# A minibinder at the sheet edge of a Moritella ribosomal subunit interface protein

An exposed β-strand edge offers backbone hydrogen bonds to any strand that can lie alongside it. The chemical problem is to make that pairing while fitting side chains against the mixed greasy and charged surfaces on either side. Here the edge belongs to a ribosomal subunit interface protein from an unclassified Moritella, and the binder has 75 residues.

Target sequence: MKIQINTDKNISGQDELTQSVEDVLRSDLSRFSEQITRIEVHLSDENSSAKSGAADKRCLLEVRLAGERPIAINEHAETIWEAVTDASQQMVNLLETELAKHSKW

Starting binder: NYINYGRRRMTVMEFMKEAAEMMEYLRLSAAKVEFREDDDYYYLIADAVDEDGEPVEVKVRYDKKKHPNVMLIVN

Modelled complex:
């Protein structure tokens, strides 16, 4: 299970952040490791020049399954860490649904 | 104690823009797009072509109530 993490230049502390993000994704998603070929994460700060603490951090979490079929979640939060942890937990829920027989959307 | 999740609900325009951005990032070229809405969700269903030129169905959903995020799957 390959994990790639891309950060926007407005995000500081990239080395520690990258390691923490990788650790949480492996912890949450490892039970799907036989089905997941690749995980890609894109972290951004949409309002880094603004003074507001609004939910302006974004995590786009892309998971590629066997056969290269993508599933993606885009989360917004007040902190990068919240955006990542929320996206990871929602991906677990989504994968449980998708890997069980399809239910209605 | 009160819980403030701090994220306002997307407008339909914001959802459509975010869905388009996600499809572009995933290299999906949408040909037909249908928008639907119910009390709980925005939905976008698209006939698209993937980066290999194969026809695929794209489903995008926004949860307005429980957990506001945008989810995309390809069938």
């Amino acid at each position: 299970m390959k994990i790639q993490i891309n950060t926007d230049k407005n995000i500081s502390g990239q080395d520690e952040l990258t390691q923490s993000v990788e650790d949480v994704l492996r912890s949450d998603l490892s039970r799907f490791s036989e089905q997941i070929t690749r995980i890609e994460v894109h972290l951004s700060d949409e309002n880094s020049s603004a003074k507001s603490g609004a939910a302006d951090k974004r995590c786009l979490l892309e998971v590629r399954l066997a056969g290269e079929r993508p599933i993606a979640i885009n989360e917004h939060a007040e902190t990068i860490w919240e955006a990542v942890t929320d996206a990871s937990q929602q991906m677990v829920n989504l994968l449980e649904t998708e890997l069980a027989k399809h239910s209605k959307w | 104690n009160y819980i403030n999740y701090g994220r306002r609900r997307m407008t339909v325009m914001e959802f459509m823009k975010e869905a388009a951005e996600m499809m572009e990032y995933l290299r999906l070229s949408a040909a037909k797009v249908e928008f639907r809405e119910d009390d709980d969700y925005y939905y976008l269903i698209a006939d698209a072509v993937d980066e290999d030129g194969e026809p695929v169905e794209v489903k995008v959903r926004y949860d307005k109530k429980k957990h506001p995020n945008v989810m995309l799957i390809v069938n």

All structures and binding effects here are model predictions, and experiments might show something different.

At the start, binder V70, L72 and V74 in strand 4 pair through their backbones with target N74, A72 and P70. Binder helix 1 lies across the target's sheet, while strand 3 meets target W105. Each round edits the baseline, the best design so far.

## Helix 1 and the nearby loops

Round 1 combines G6N, R7W and L26V. Binder loop residues G6 and R7 graze target A55, and helix residue L26 rests against target E62. The variant looks like neither a better nor a worse predicted binder than the baseline. N6 finds no lasting partner, W7 meets target A54, and V26 keeps target E62 while adding P70 and a backbone hydrogen bond to R64. Binder R27 comes near target R64, and their like charges may offset the gains. The edits are dropped.

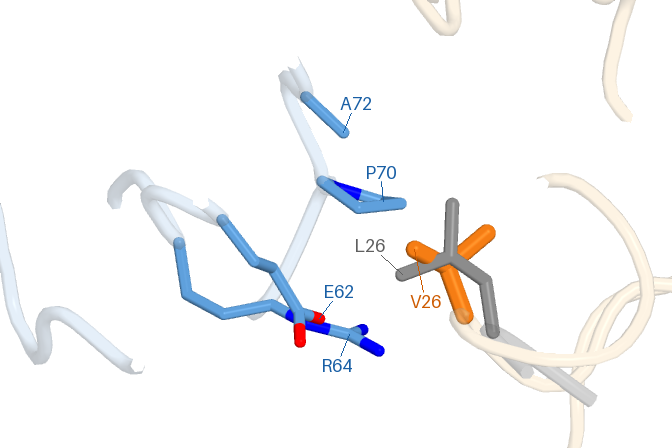
L26V beside target E62, R64, P70 and A72, with the old side chain gray, the new one orange and target residues blue. Throughout, dashed lines are the polar contacts of just the one model drawn; the description keeps to bonds found in a majority of the models.

Round 2 makes E18T, E51W and N69H. In helix 1, E18 hydrogen-bonds to target N74 and H76. In the binder's loops, E51 brushes target R64 and N69 hydrogen-bonds to target E75. The binder bearing these edits underperforms the baseline in the prediction. W51 reaches target P70, H69 switches to target Q90, and T18 touches target N74 without either hydrogen bond. Lost polar contacts may explain the decline, though no edit is isolated and none is kept.

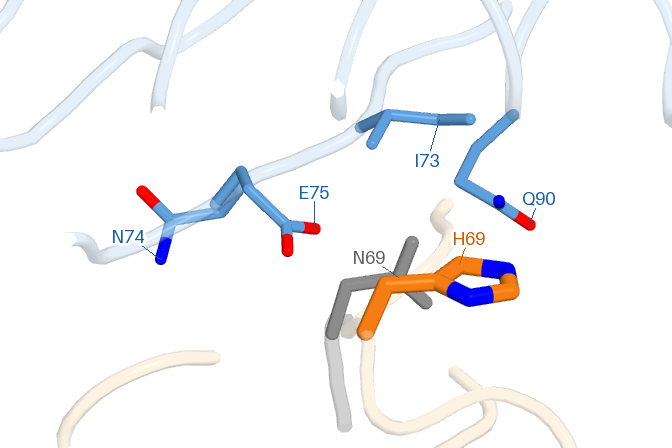
N69H with target I73, N74, E75 and Q90.

## Strand 4 and the helix beside it

Round 3 brings Y25S, V70Y and M71N. Binder Y25 lies against target H42 and L60, V70 pairs with target N74, and M71 contacts target I73, Q90 and L94. After these edits, the binder is predicted to bind far more loosely, and they are discarded. No reliable bound arrangement emerges, so there are no new contacts to read. Removing the helix's aromatic ring or crowding the strand with a new one could each be responsible.

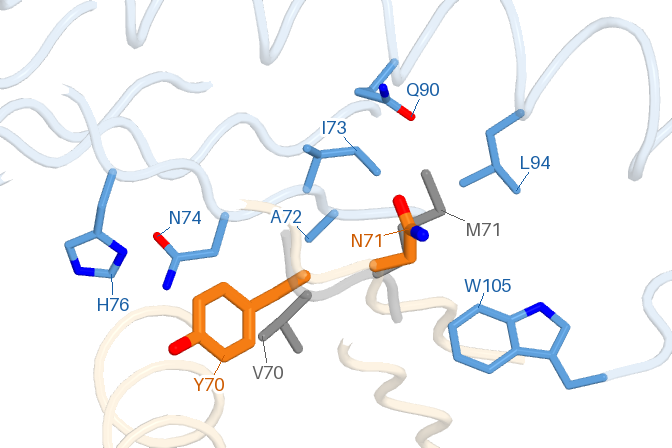
M71N and V70Y with target A72, I73, N74, H76, Q90, L94 and W105.

Round 4 pairs E21R with E51N. Binder E21, in helix 1, forms a salt bridge with target R58, and E51 skims target R64. Under these edits, modelled binding is worse. R21 bridges to target E46 but puts its positive charge beside target R58. Binder E18 now pairs with that arginine and loses target H76, while N51 has no stable contact. The charge reversal plausibly unsettles this polar network, and the baseline stands.

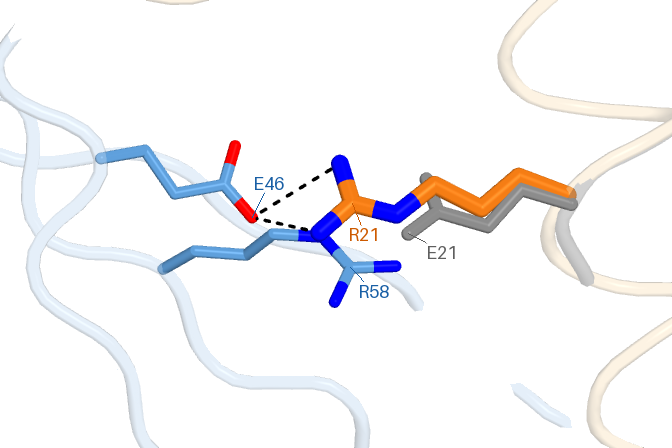
E21R with target E46 and R58.

Round 5 tests M71S alone, replacing the strand 4 methionine that contacts target I73, Q90 and L94. By the prediction, M71S probably leaves the binder holding the target more tightly. S71 only grazes target A72, I73, L94 and W105, and binder N75 gains a backbone hydrogen bond to target R69. Burying a greasy side chain usually helps, but here a smaller one may let the paired strands settle together. M71S joins the baseline.

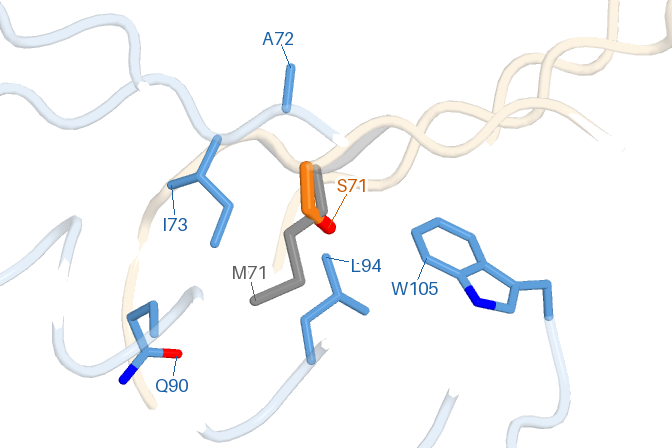
M71S with target A72, I73, Q90, L94 and W105.

## Polar contacts at the ends of the paired strands

Round 6 makes E18D and N75V. Binder E18 hydrogen-bonds to target N74 and H76, and terminal N75 has its backbone bond to target R69. The variant looks about level with the baseline in predicted binding. The shorter D18 keeps both partners, V75 loses steady contact, and binder N69 gains a hydrogen bond to target Q90. The terminal bond seems dispensable, or else compensated. Neither edit is carried forward.

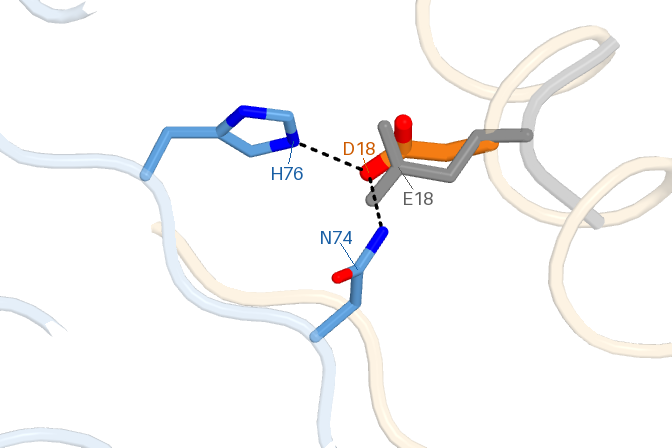
E18D with target N74 and H76.

Round 7 combines H67D, V70T and S71M. Binder loop residue H67 hydrogen-bonds to target E75 and touches D86 and Q90, V70 pairs with target N74, and S71 makes only light contacts. This binder underperforms the baseline in the model and is set aside. T70 preserves the pairing, M71 returns to target I73 and L94, and D67 retains only target Q90. An acid probably suits the acidic neighbourhood poorly, but undoing M71S could also account for the loss.

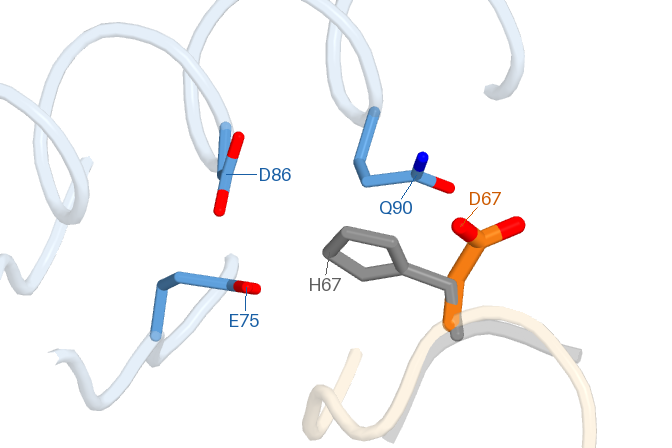
H67D with target E75, D86 and Q90.

Round 8 makes E18H and V74L. Binder E18 bonds to target N74 and H76, while V74 pairs with and rests against target P70. After these edits, the binder is expected to bind much more loosely, and neither is kept. The model cannot place it with confidence. Histidine removes the carboxylate and leucine favors strands less than valine does, but their effects cannot be separated.

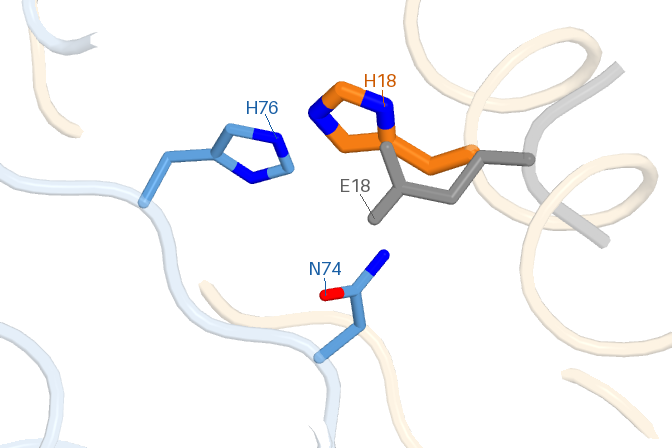
E18H with target N74 and H76.

Round 9 isolates E18D, shortening the binder acid that reaches target N74 and H76. Under E18D, predicted binding is essentially unaffected. This time D18 hydrogen-bonds only to target N74, suggesting that either acid serves and the bond to target H76 is optional. The baseline keeps E18.

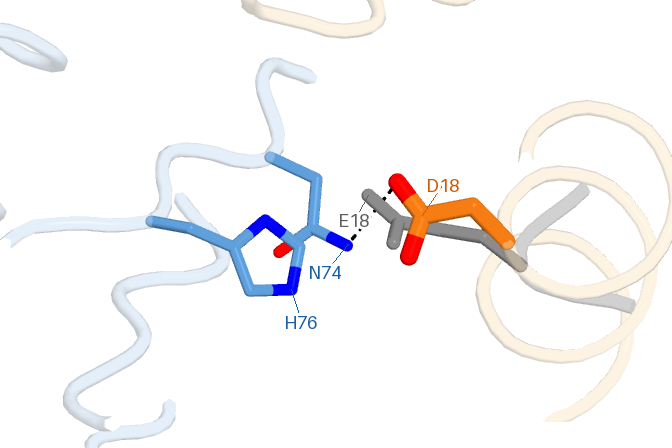
E18D beside target N74 and H76.

## Side chains along the sheet face

Round 10 tests V74W alone, at the binder valine paired with target P70. In the model, V74W probably leaves the binder holding the target far less tightly. W74 lies against target E68, R69 and P70, but its backbone pairing is gone. Binder I73 loses target I71, and binder N75 loses its bond to target R69. In these surroundings the large ring appears to pry the strand end away, at a cost that a new salt bridge from binder D50 to target R69 does not repay. V74 stays.

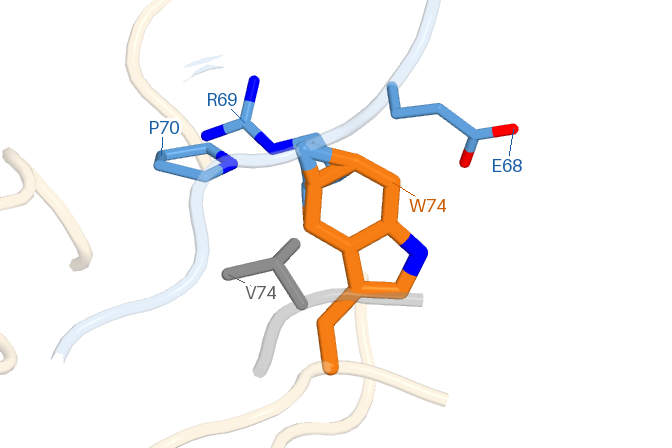
V74W with target E68, R69 and P70.

Round 11 brings Y25A, L26F and H67D. Binder Y25 covers target H42 and L60 and hydrogen-bonds to R58. Binder L26 touches target E62 and P70, and H67 meets target E75, D86 and Q90. The variant looks like a far worse predicted binder than the baseline and is dropped. It has no dependable docked structure. As in round 3, the tyrosine ring is lost, which hints that it matters, although other edits accompany its loss both times.

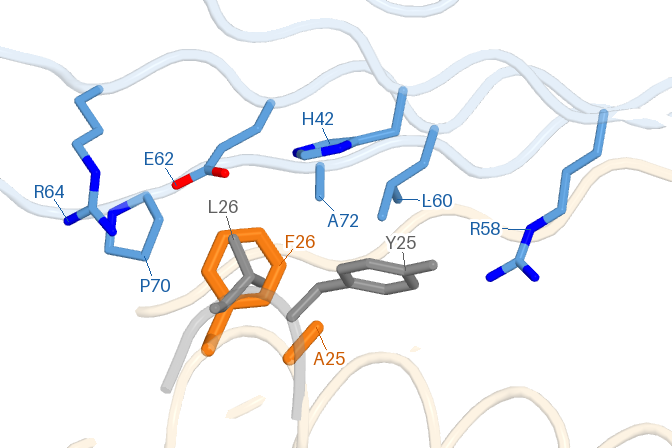
L26F and Y25A with target H42, R58, L60, E62, R64, P70 and A72.

Round 12 pairs N69E with L72V. Binder N69 hydrogen-bonds to target E75, and L72 pairs with target A72. The binder bearing them falls short of the baseline in predicted binding. V72 keeps the pairing, but E69, now touching target Q90, sets its charge near target E75. Binder H67 loses target E75 and D86, and binder M22 loses target L60. Repulsion may displace the loop, with the smaller valine possibly contributing. Both edits are discarded.

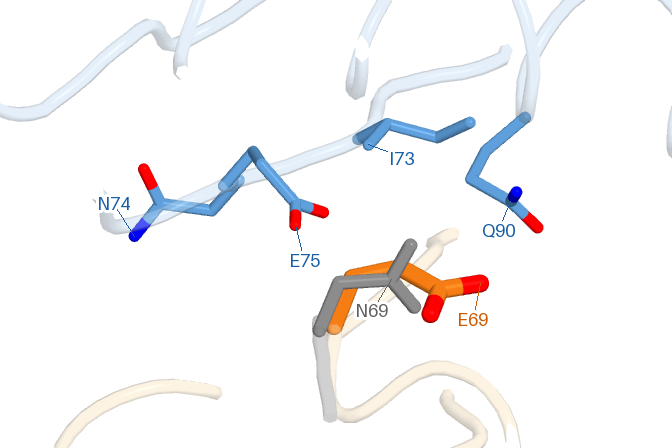
N69E with target I73, N74, E75 and Q90.

Round 13 makes P68A and L72Y. Binder P68 brushes target E75 from the loop, and L72 sits mid-strand opposite target A72. After these edits, modelled binding is much looser, with no convincing complex to inspect. A more flexible loop or a crowded strand could be the cause. The baseline is unchanged.

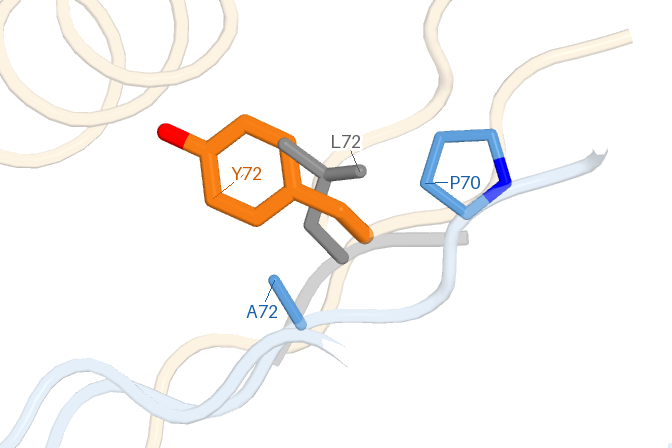
L72Y with target P70 and A72.

Round 14 combines E18L, R61L and L72I. Binder E18 bonds to target N74 and H76, R61 in strand 3 lies against target W105, and L72 pairs with target A72. Under these edits, computed binding is worse. I72 keeps the pairing and adds contact with target A72, but L18 merely touches target N74. Binder L61, K59 and I73 are all out of steady contact with target W105. Losing both the tryptophan's cover and the acid's hydrogen bonds may explain the result. Nothing is kept.

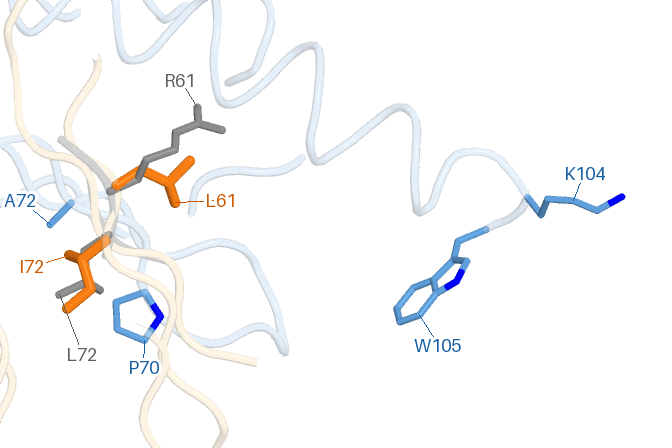
L72I and R61L with target P70, A72, K104 and W105.

Round 15 isolates L72Y, at the binder leucine paired with target A72. According to the model, it probably leaves the binder holding the target far less tightly, so L72 stays. Again no trustworthy complex forms, showing that tyrosine alone suffices to explain round 13. Its rigid ring may be too bulky for the middle of the pairing.

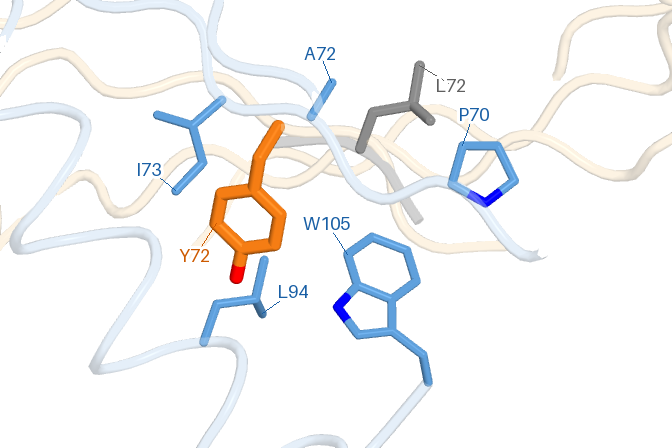
L72Y with target P70, A72, I73, L94 and W105.

Round 16 makes N69G, L72M and V74W. Binder N69 hydrogen-bonds to target E75, while L72 and V74 pair with target A72 and P70. The variant looks like a better predicted binder than the baseline, and all three edits are adopted. The binder shifts on the target. G69 bonds through its backbone to target E75 and Q90, M72 keeps the pairing, and binder H67 loses its contacts. W74 still lacks the backbone bond but now spreads over target E62, P70, I71 and A72. Since V74W alone fares badly, flexible glycine, methionine or both may let the ring reach this seat.

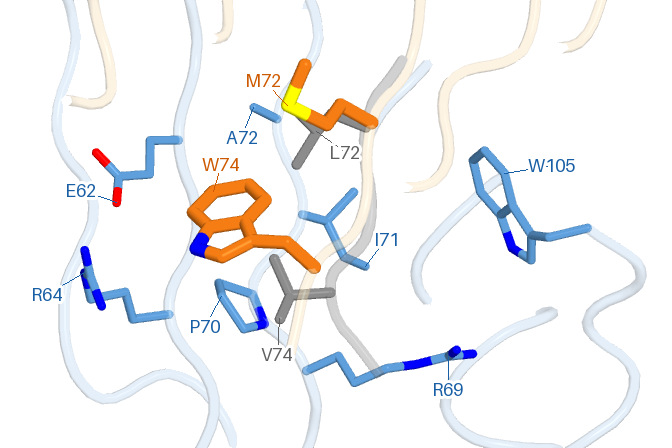
V74W and L72M with target E62, R64, R69, P70, I71, A72 and W105.

## The margins of helix 1 and strand 3

Round 17 pairs E14T with V60A. Binder E14 in helix 1 has no lasting target partner, and V60 in strand 3 just reaches target W105. The binder bearing these edits outperforms the baseline in the prediction, and both are kept. T14 and A60 engage the target no more than their predecessors. Elsewhere, binder L26 gains target A72 and binder E18 loses some contact with target N74. These small changes do not explain the gain.

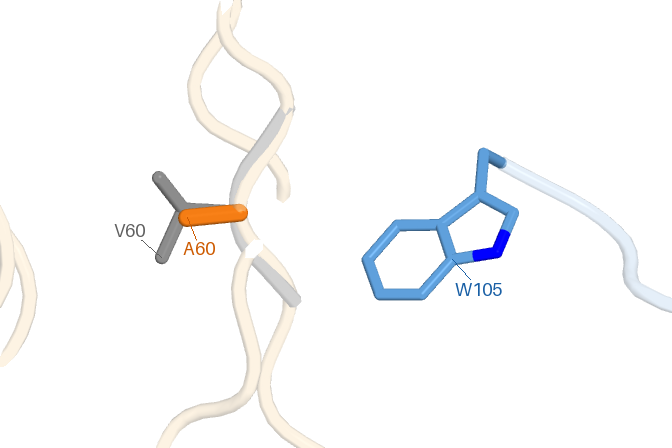
V60A with target W105.

## What this target wants

The best design carries E14T, V60A, N69G, M71S, L72M and V74W. It is predicted to bind far better than the starting design, with a confidently modelled interface.

Final binder: NYINYGRRRMTVMTFMKEAAEMMEYLRLSAAKVEFREDDDYYYLIADAVDEDGEPVEVKARYDKKKHPGVSMIWN

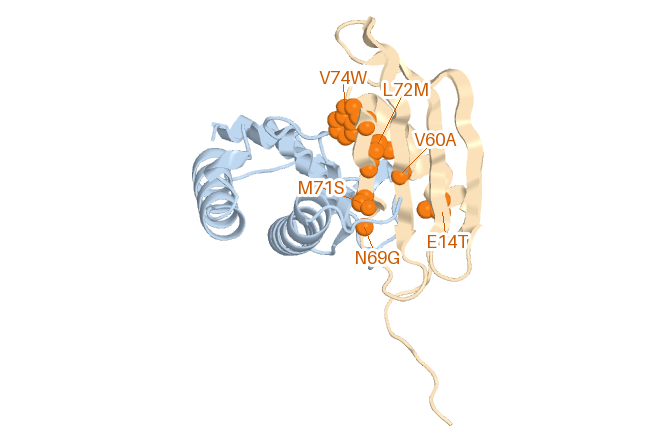
The whole final complex, with the target pale blue, the binder pale orange and side chains that differ from the start as orange spheres.

The predictions favor a strand paired with target N74 and A72 through binder positions 70 and 72. Small serine is preferred to methionine at binder position 71, and position 72 accommodates leucine or methionine. Tryptophan at binder position 74 is favored only in the company of G69 and M72, where it lies across the target's sheet.

Beside the strand, the favored designs keep hydrophobic binder M22 and L26 and aromatic Y25 around target L60, with an acid at binder position 18 facing target N74. The long side chains of binder K59, R61 and I73 cover target W105. At the rim, binder R7 and E51 form salt bridges with target D86 and R64.

The predictions most clearly disfavor tyrosine at binder position 72 and V74W on its own. Evidence from combined edits also argues against shrinking binder Y25, uncovering target W105, placing acids at binder positions 67 or 69 near target E75, or putting a positive charge at binder position 21 beside target R58.